Designing a minibinder for the C-deglycosylation enzyme beta subunit

The target is the C-deglycosylation enzyme beta subunit from Pseudomonadota.

Target sequence: MMDHRAVSDNGLILTTSGVKIDVRLPWYRTLPLSVVEFLGVEIDGKAFDLEKLDFELEGKFMPLTSLRPKTNVWWYVLDSGFIHIDSPDFEKGKSYSVSVTVSFKPPYIQGLNRIIKTTKSLVAH

Starting binder: DYAEYERDVRDTFRLNPEYPPQYLERALAKIRELASLSDGAFAITFDMFMFSLLDEIDRALAQ

Backbone model:
Amino acid sequence: MMDHRAVSDNGLILTTSGVKIDVRLPWYRTLPLSVVEFLGVEIDGKAFDLEKLDFELEGKFMPLTSLRPKTNVWWYVLDSGFIHIDSPDFEKGKSYSVSVTVSFKPPYIQGLNRIIKTTKSLVAH
Amino acid sequence: DYAEYERDVRDTFRLNPEYPPQYLERALAKIRELASLSDGAFAITFDMFMFSLLDEIDRALAQ
């Protein structure tokens, strides 16, 4: 379900210090960040240390592993989030296999978690 | 309030134009069917319905 939705088309974007990945909540409605957890980020098979990554939403930055306390920050279905990776290894115009694994709890019924892994071949732009 | 559910459903289908439009109509019809439930019962019931509906869409797109 929505397995292709967590990473946006054209979602690998060069930054001054590396890249950011355009990510979307792979659900049908807005949820608070506190129910969202990123479980993995891989590019060309390289798994990145999640503790070293930042998440950006609405221009506000936070550690990628620190979403749980954000009970008052809502991720709207039309909003892109961005996972920031600091690395000199990315080249404009080159294609990379980008994989993001995200977990969230969309229902109010306890114990029903969704884990979505999206993998896309994206050109760094 | 079911208005926010309807907005988010419509926005989800707008972001995913490959989704067959009959699924949007089924989701909107289900919101109307459930509109008399309490907020808690609505949320639980509609989330479970959408969980199943999105599964159907993924299977249809995998063909």

All structures and binding effects described here are inferred by computation, and none has been measured.

1. With the starting binder as the reference, the design to beat, what does N to H at loop position 16 do? Result: The mutation is predicted to be helpful, and this mutant becomes the reference. Binder N16 hydrogen-bonds to target R5, whereas H16 only grazes it. Binder D58 gains a salt bridge with R5, so the benefit may come from that new charge pairing.

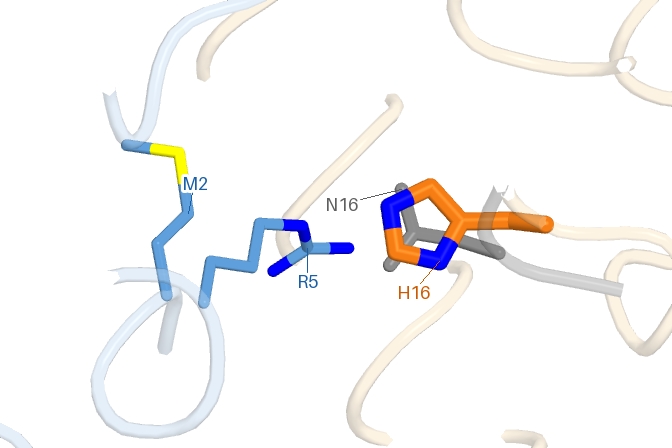
N to H at position 16 is shown near target M2 and R5, with the old side chain gray, the new one orange and target residues blue. In every panel, a dashed line is a polar contact in that particular model; a bond that most other predictions lack is treated as absent in the text.

2. What follows from Y to L at position 5, F to Y at 46 and L to Q at 54? Result: The combination is predicted to be very harmful, so the reference stands. Binder Y5 and F46 originally lie against target Y28, with Y5 also meeting R29, while binder L54 rests on target M2. The mutant cannot be placed reliably, leaving disrupted hydrophobic packing as only a guess at the cause.

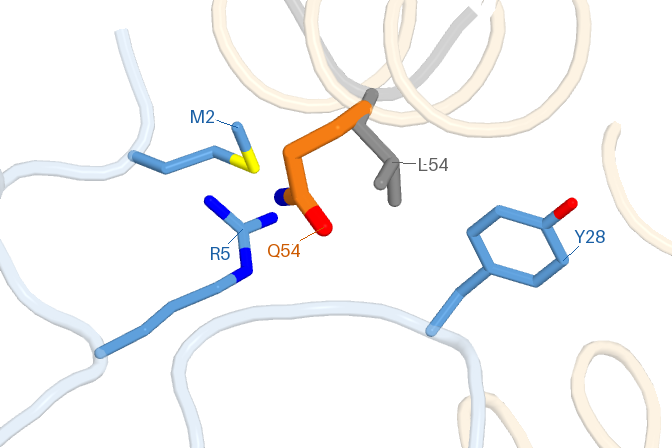
L to Q at position 54 is shown near target M2, R5 and Y28, with the mutant overlaid on the reference pose.

3. How does L to E at position 15 fare? Result: It is predicted to be harmful and is dropped. Binder E15 still touches target L78 and turns a packing contact with target R24 into a salt bridge, while binder E4 pairs with target R29. However, binder D8 loses its hydrogen bonds to target T30, and binder R7 leaves target Y76. These losses may outweigh the new charge pairs.

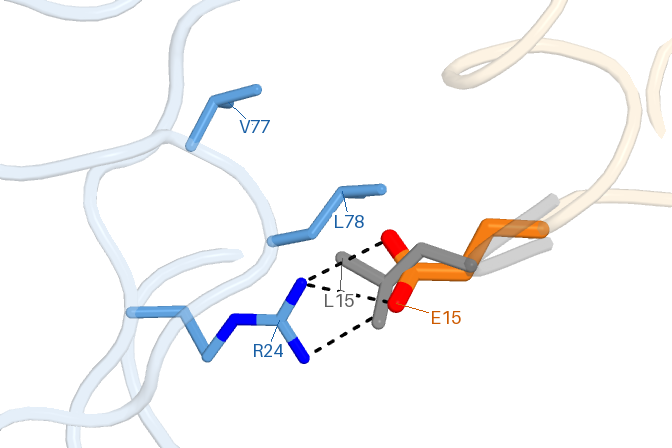
L to E at position 15 appears with target R24, V77 and L78.

4. What about E to M at position 4, E to K at 6 and T to I at 12? Result: Together they are predicted to be very helpful, and all three enter the reference. Binder T12 touches target Y28 and hydrogen-bonds to its backbone. I12 gives up that bond but nestles among target M2, R5, Y28 and V77, a largely nonpolar setting that suits isoleucine. Binder M4 only skims target T30, and position 6 has no lasting contact before or after. I12 is thus the likeliest contributor, though it is not tested alone.

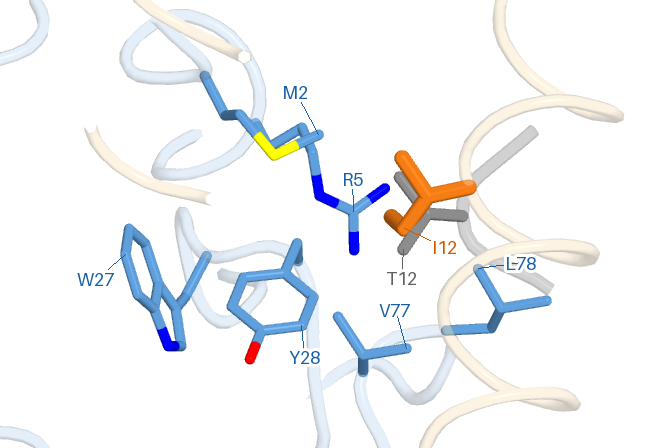
T to I at position 12 is shown among target M2, R5, W27, Y28, V77 and L78.

5. What happens with D to L at position 8, F to Y at 51 and L to R at 54? Result: This set is discarded, as it is predicted to be very harmful. In the reference, binder D8 hydrogen-bonds to target T30, while binder F51 and L54 cover a patch including target M1, M2 and W27. No dependable arrangement emerges for the mutant. Plausibly, it suffers because leucine cannot supply those bonds and the other mutations bring polar groups to a greasy surface.

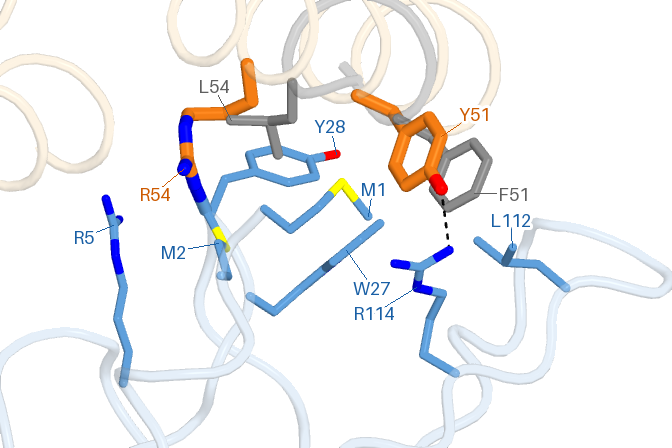
F to Y at position 51 and L to R at 54 appear with target residues including M1, M2, W27 and R114.

6. Where do H to N at position 16 and D to E at 58 lead? Result: The pair is predicted to be harmful and is not kept. Binder H16 now lies against target M2 and H4, but N16 scarcely reaches M2, and binder I12 loses target R5. Binder E58 preserves the contacts of D58 with target M1, so suspicion falls on position 16, in line with the first mutant.

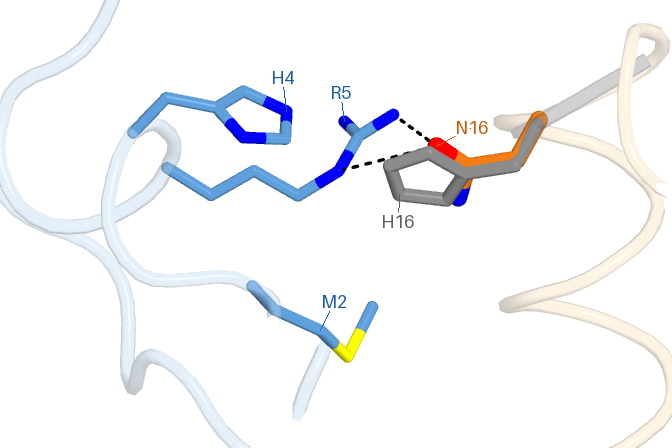
H to N at position 16 is shown beside target M2, H4 and R5.

7. What is the effect of L to I at position 15 with F to L at 51? Result: These mutations are predicted to be helpful, and both join the reference. Binder I15 keeps the contact with target L78. Binder L51 holds on to target W27 and R114 but gives up M1 and L112, while binder D47 settles against target Y28. The neighbors may fit more comfortably, but the contacts do not clearly explain the gain.

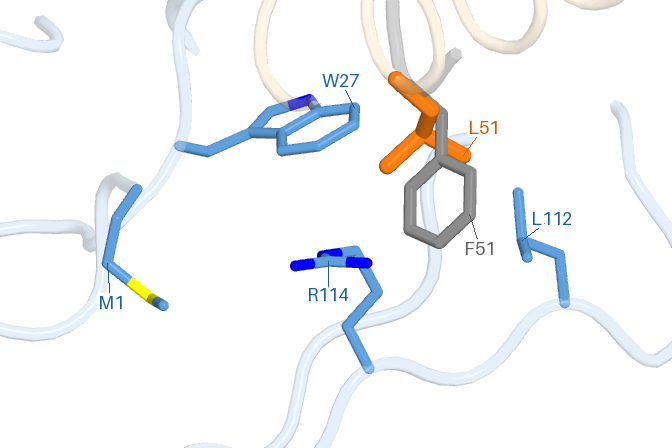
F to L at position 51 appears with target M1, W27, L112 and R114.

8. How does the design respond to R to A at position 7 and D to W at 47? Result: The change is predicted to be very harmful, and the reference holds. Binder R7 hydrogen-bonds to target T30 and leans on Y76, neither of which alanine reaches. Binder W47 still touches target W27, Y28 and I109, but lacks the aspartate's hydrogen bond to Y28 and salt bridge with target R29. Extra bulk seems a poor substitute for these polar links.

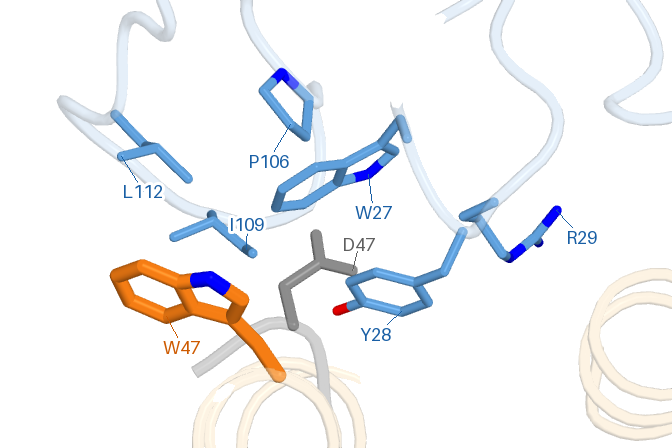
D to W at position 47 is shown with target residues including W27, Y28, R29 and I109.

9. What comes of R to K at position 7, A to L at 43 and D to N at 58? Result: Predicted to be harmful, the trio is set aside. Binder L43 keeps target Y108 and adds R29. Binder K7, however, hydrogen-bonds to target Y76 instead of T30, and binder N58 lacks the bond to the backbone of target M1. The added packing apparently fails to compensate.

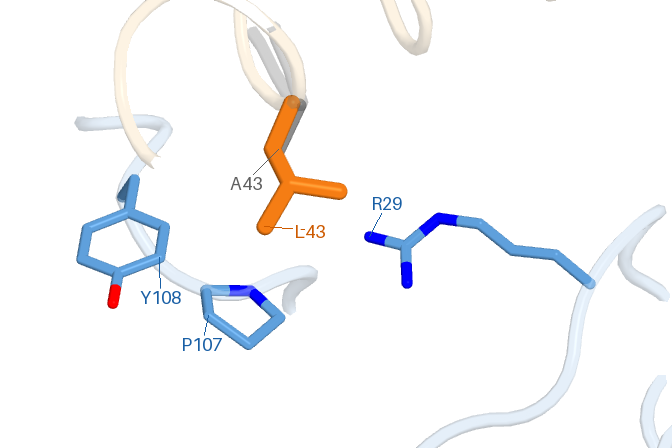
A to L at position 43 appears beside target R29, P107 and Y108.

10. What does D to E at position 8 do? Result: It is predicted to be very harmful, so D8 stays. Binder E8 retains the hydrogen bonds to target T30, but its packing moves from target V77 toward T30 and Y76, and binder R7 loses both those partners. The longer side chain may displace its neighbor, suggesting that length matters here even when charge is unchanged.

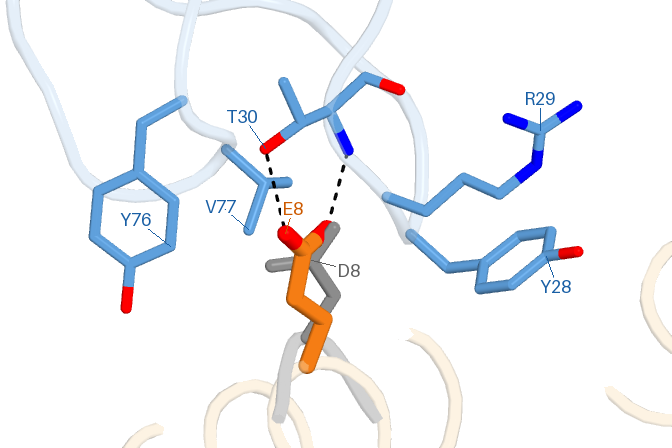
D to E at position 8 is shown among target Y28, R29, T30, Y76 and V77.

11. How do R to I at position 7 and D to Q at 11 fare? Result: Jointly they are predicted to be very harmful, and neither is retained. Binder I7 loses target T30 and Y76. Binder Q11 stays against target L78 but lacks the hydrogen bond from D11 to Y76. The binder also shifts and loses contacts with target M1 and M2, so the original pair may help to position it.

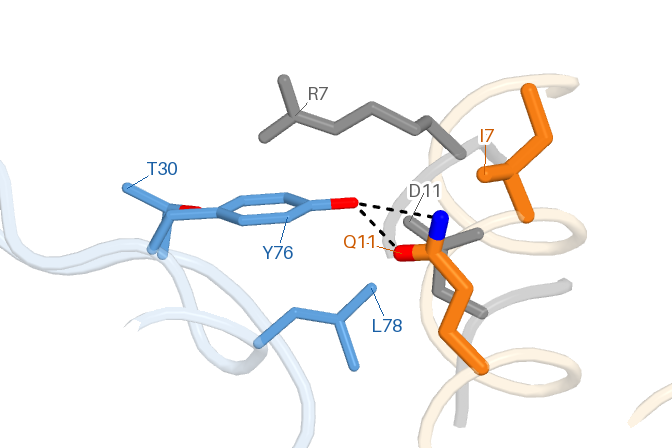
R to I at position 7 and D to Q at 11 appear with target T30, Y76 and L78.

12. What about Y to I at position 5 with D to N at 47? Result: The reference remains, since this pairing is predicted to be very harmful. Binder I5 touches target R29 as the tyrosine does. Binder N47 keeps the hydrogen bond to target Y28 but, being neutral, cannot form the salt bridge with R29, and the binder moves. The missing charge is a likely cause.

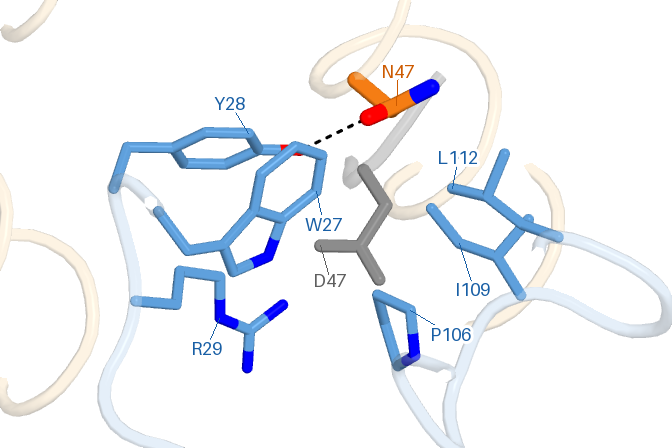
D to N at position 47 is shown near target residues including W27, Y28, R29 and I109.

13. What follows from D to V at position 39 and D to K at 47? Result: The mutations are predicted to be very harmful together and are dropped. Binder V39 makes fuller contact with target Y108 than D39 does. Binder K47, though, loses the links to target Y28 and R29, and its positive charge may be repelled by that arginine.

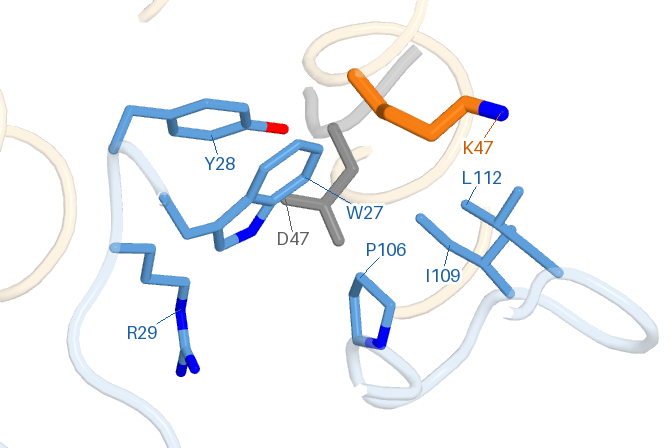
D to K at position 47 appears with target residues including W27, Y28, R29 and L112.

14. What happens with D to E at position 11 and D to K at 39? Result: This combination is predicted to be harmful, leaving the reference unchanged. Binder position 39 only brushes target Y108 either way. Binder E11 keeps target L78 but loses the hydrogen bond to Y76, as Q11 does, which suggests that the shorter aspartate has the better reach.

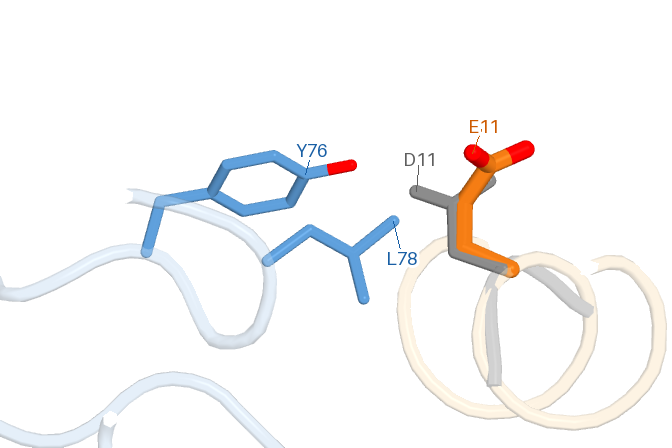
D to E at position 11 is shown beside target Y76 and L78.

15. Where do D to E at position 47 and L to E at 51 lead? Result: The pair is predicted to be very harmful and is discarded. Binder E47 still hydrogen-bonds to target Y28 but, despite its charge, misses the salt bridge with R29. Binder E51 gains a salt bridge with target R114 while losing W27. That new pairing apparently cannot repay the losses.

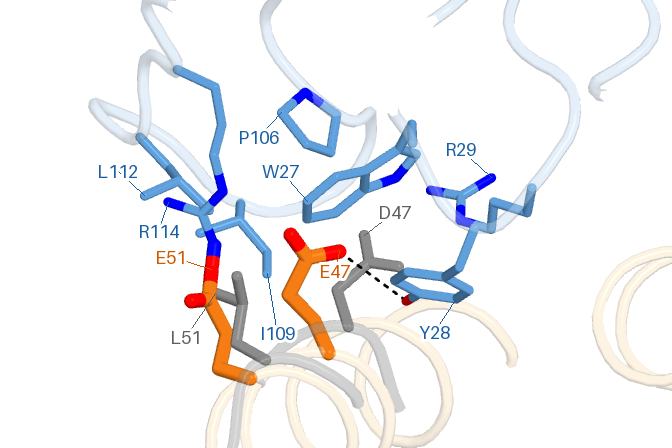
D to E at position 47 and L to E at 51 appear with target residues including W27, Y28, R29 and R114.

16. What is the effect of I to V at position 44? Result: It is predicted to be harmless but brings no clear gain, so the reference keeps I44. Both side chains meet target Y108 and I109, suggesting that the extra carbon of isoleucine matters little.

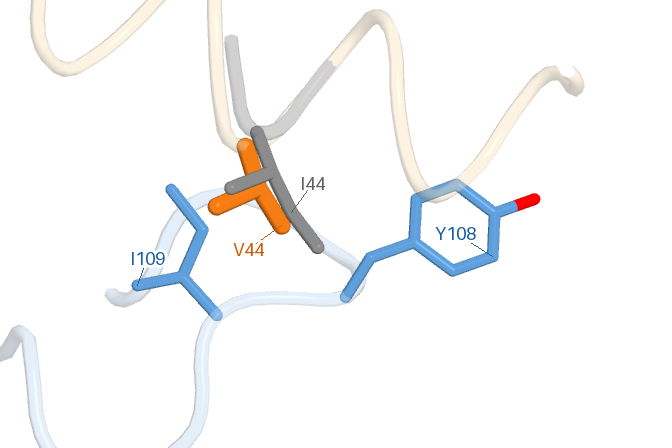
I to V at position 44 is shown with target Y108 and I109.

The best design overall is mutant 7, predicted to be far better than the start. It carries M4, K6, I12, I15, H16 and L51.

Final binder: DYAMYKRDVRDIFRIHPEYPPQYLERALAKIRELASLSDGAFAITFDMFMLSLLDEIDRALAQ

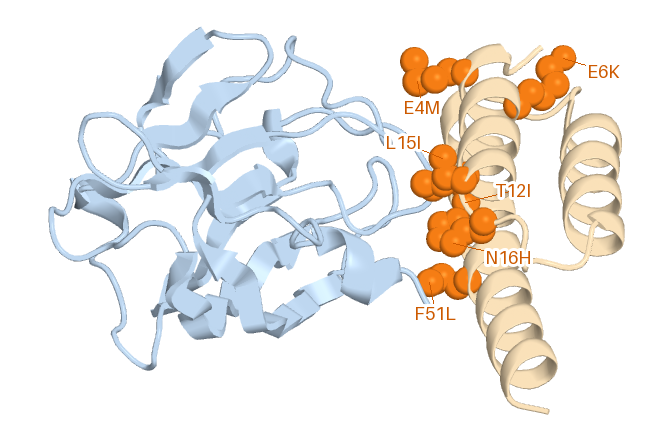
The whole final complex has the target in pale blue and the binder in pale orange, with side chains that differ from the start as orange spheres.

The predictions favor a binder that meets this target with its first and third helices and precisely sized polar side chains. On the first helix, R7, D8 and D11 engage target T30 and Y76, and even glutamate is a poor replacement for D8. On the third, D58 bonds to the backbone of target M1, and D47 links target Y28 and R29. Every mutant replacing D47 loses the R29 salt bridge and fares far worse, although each carries another mutation too.

Around these links, the predictions favor hydrophobic binder residues: I12 among target M2, Y28 and V77, I15 against target L78, F46 and M50 against target Y28, L51 against target W27, and L54 against target M2. Histidine is preferred to asparagine at binder position 16, though it has no steady contact in the final model, and position 44 accepts isoleucine or valine. The predictions argue against lengthening or neutralizing the interface aspartates, reversing the charge at 47, and swapping hydrophobic side chains for charged ones, even when a new salt bridge results.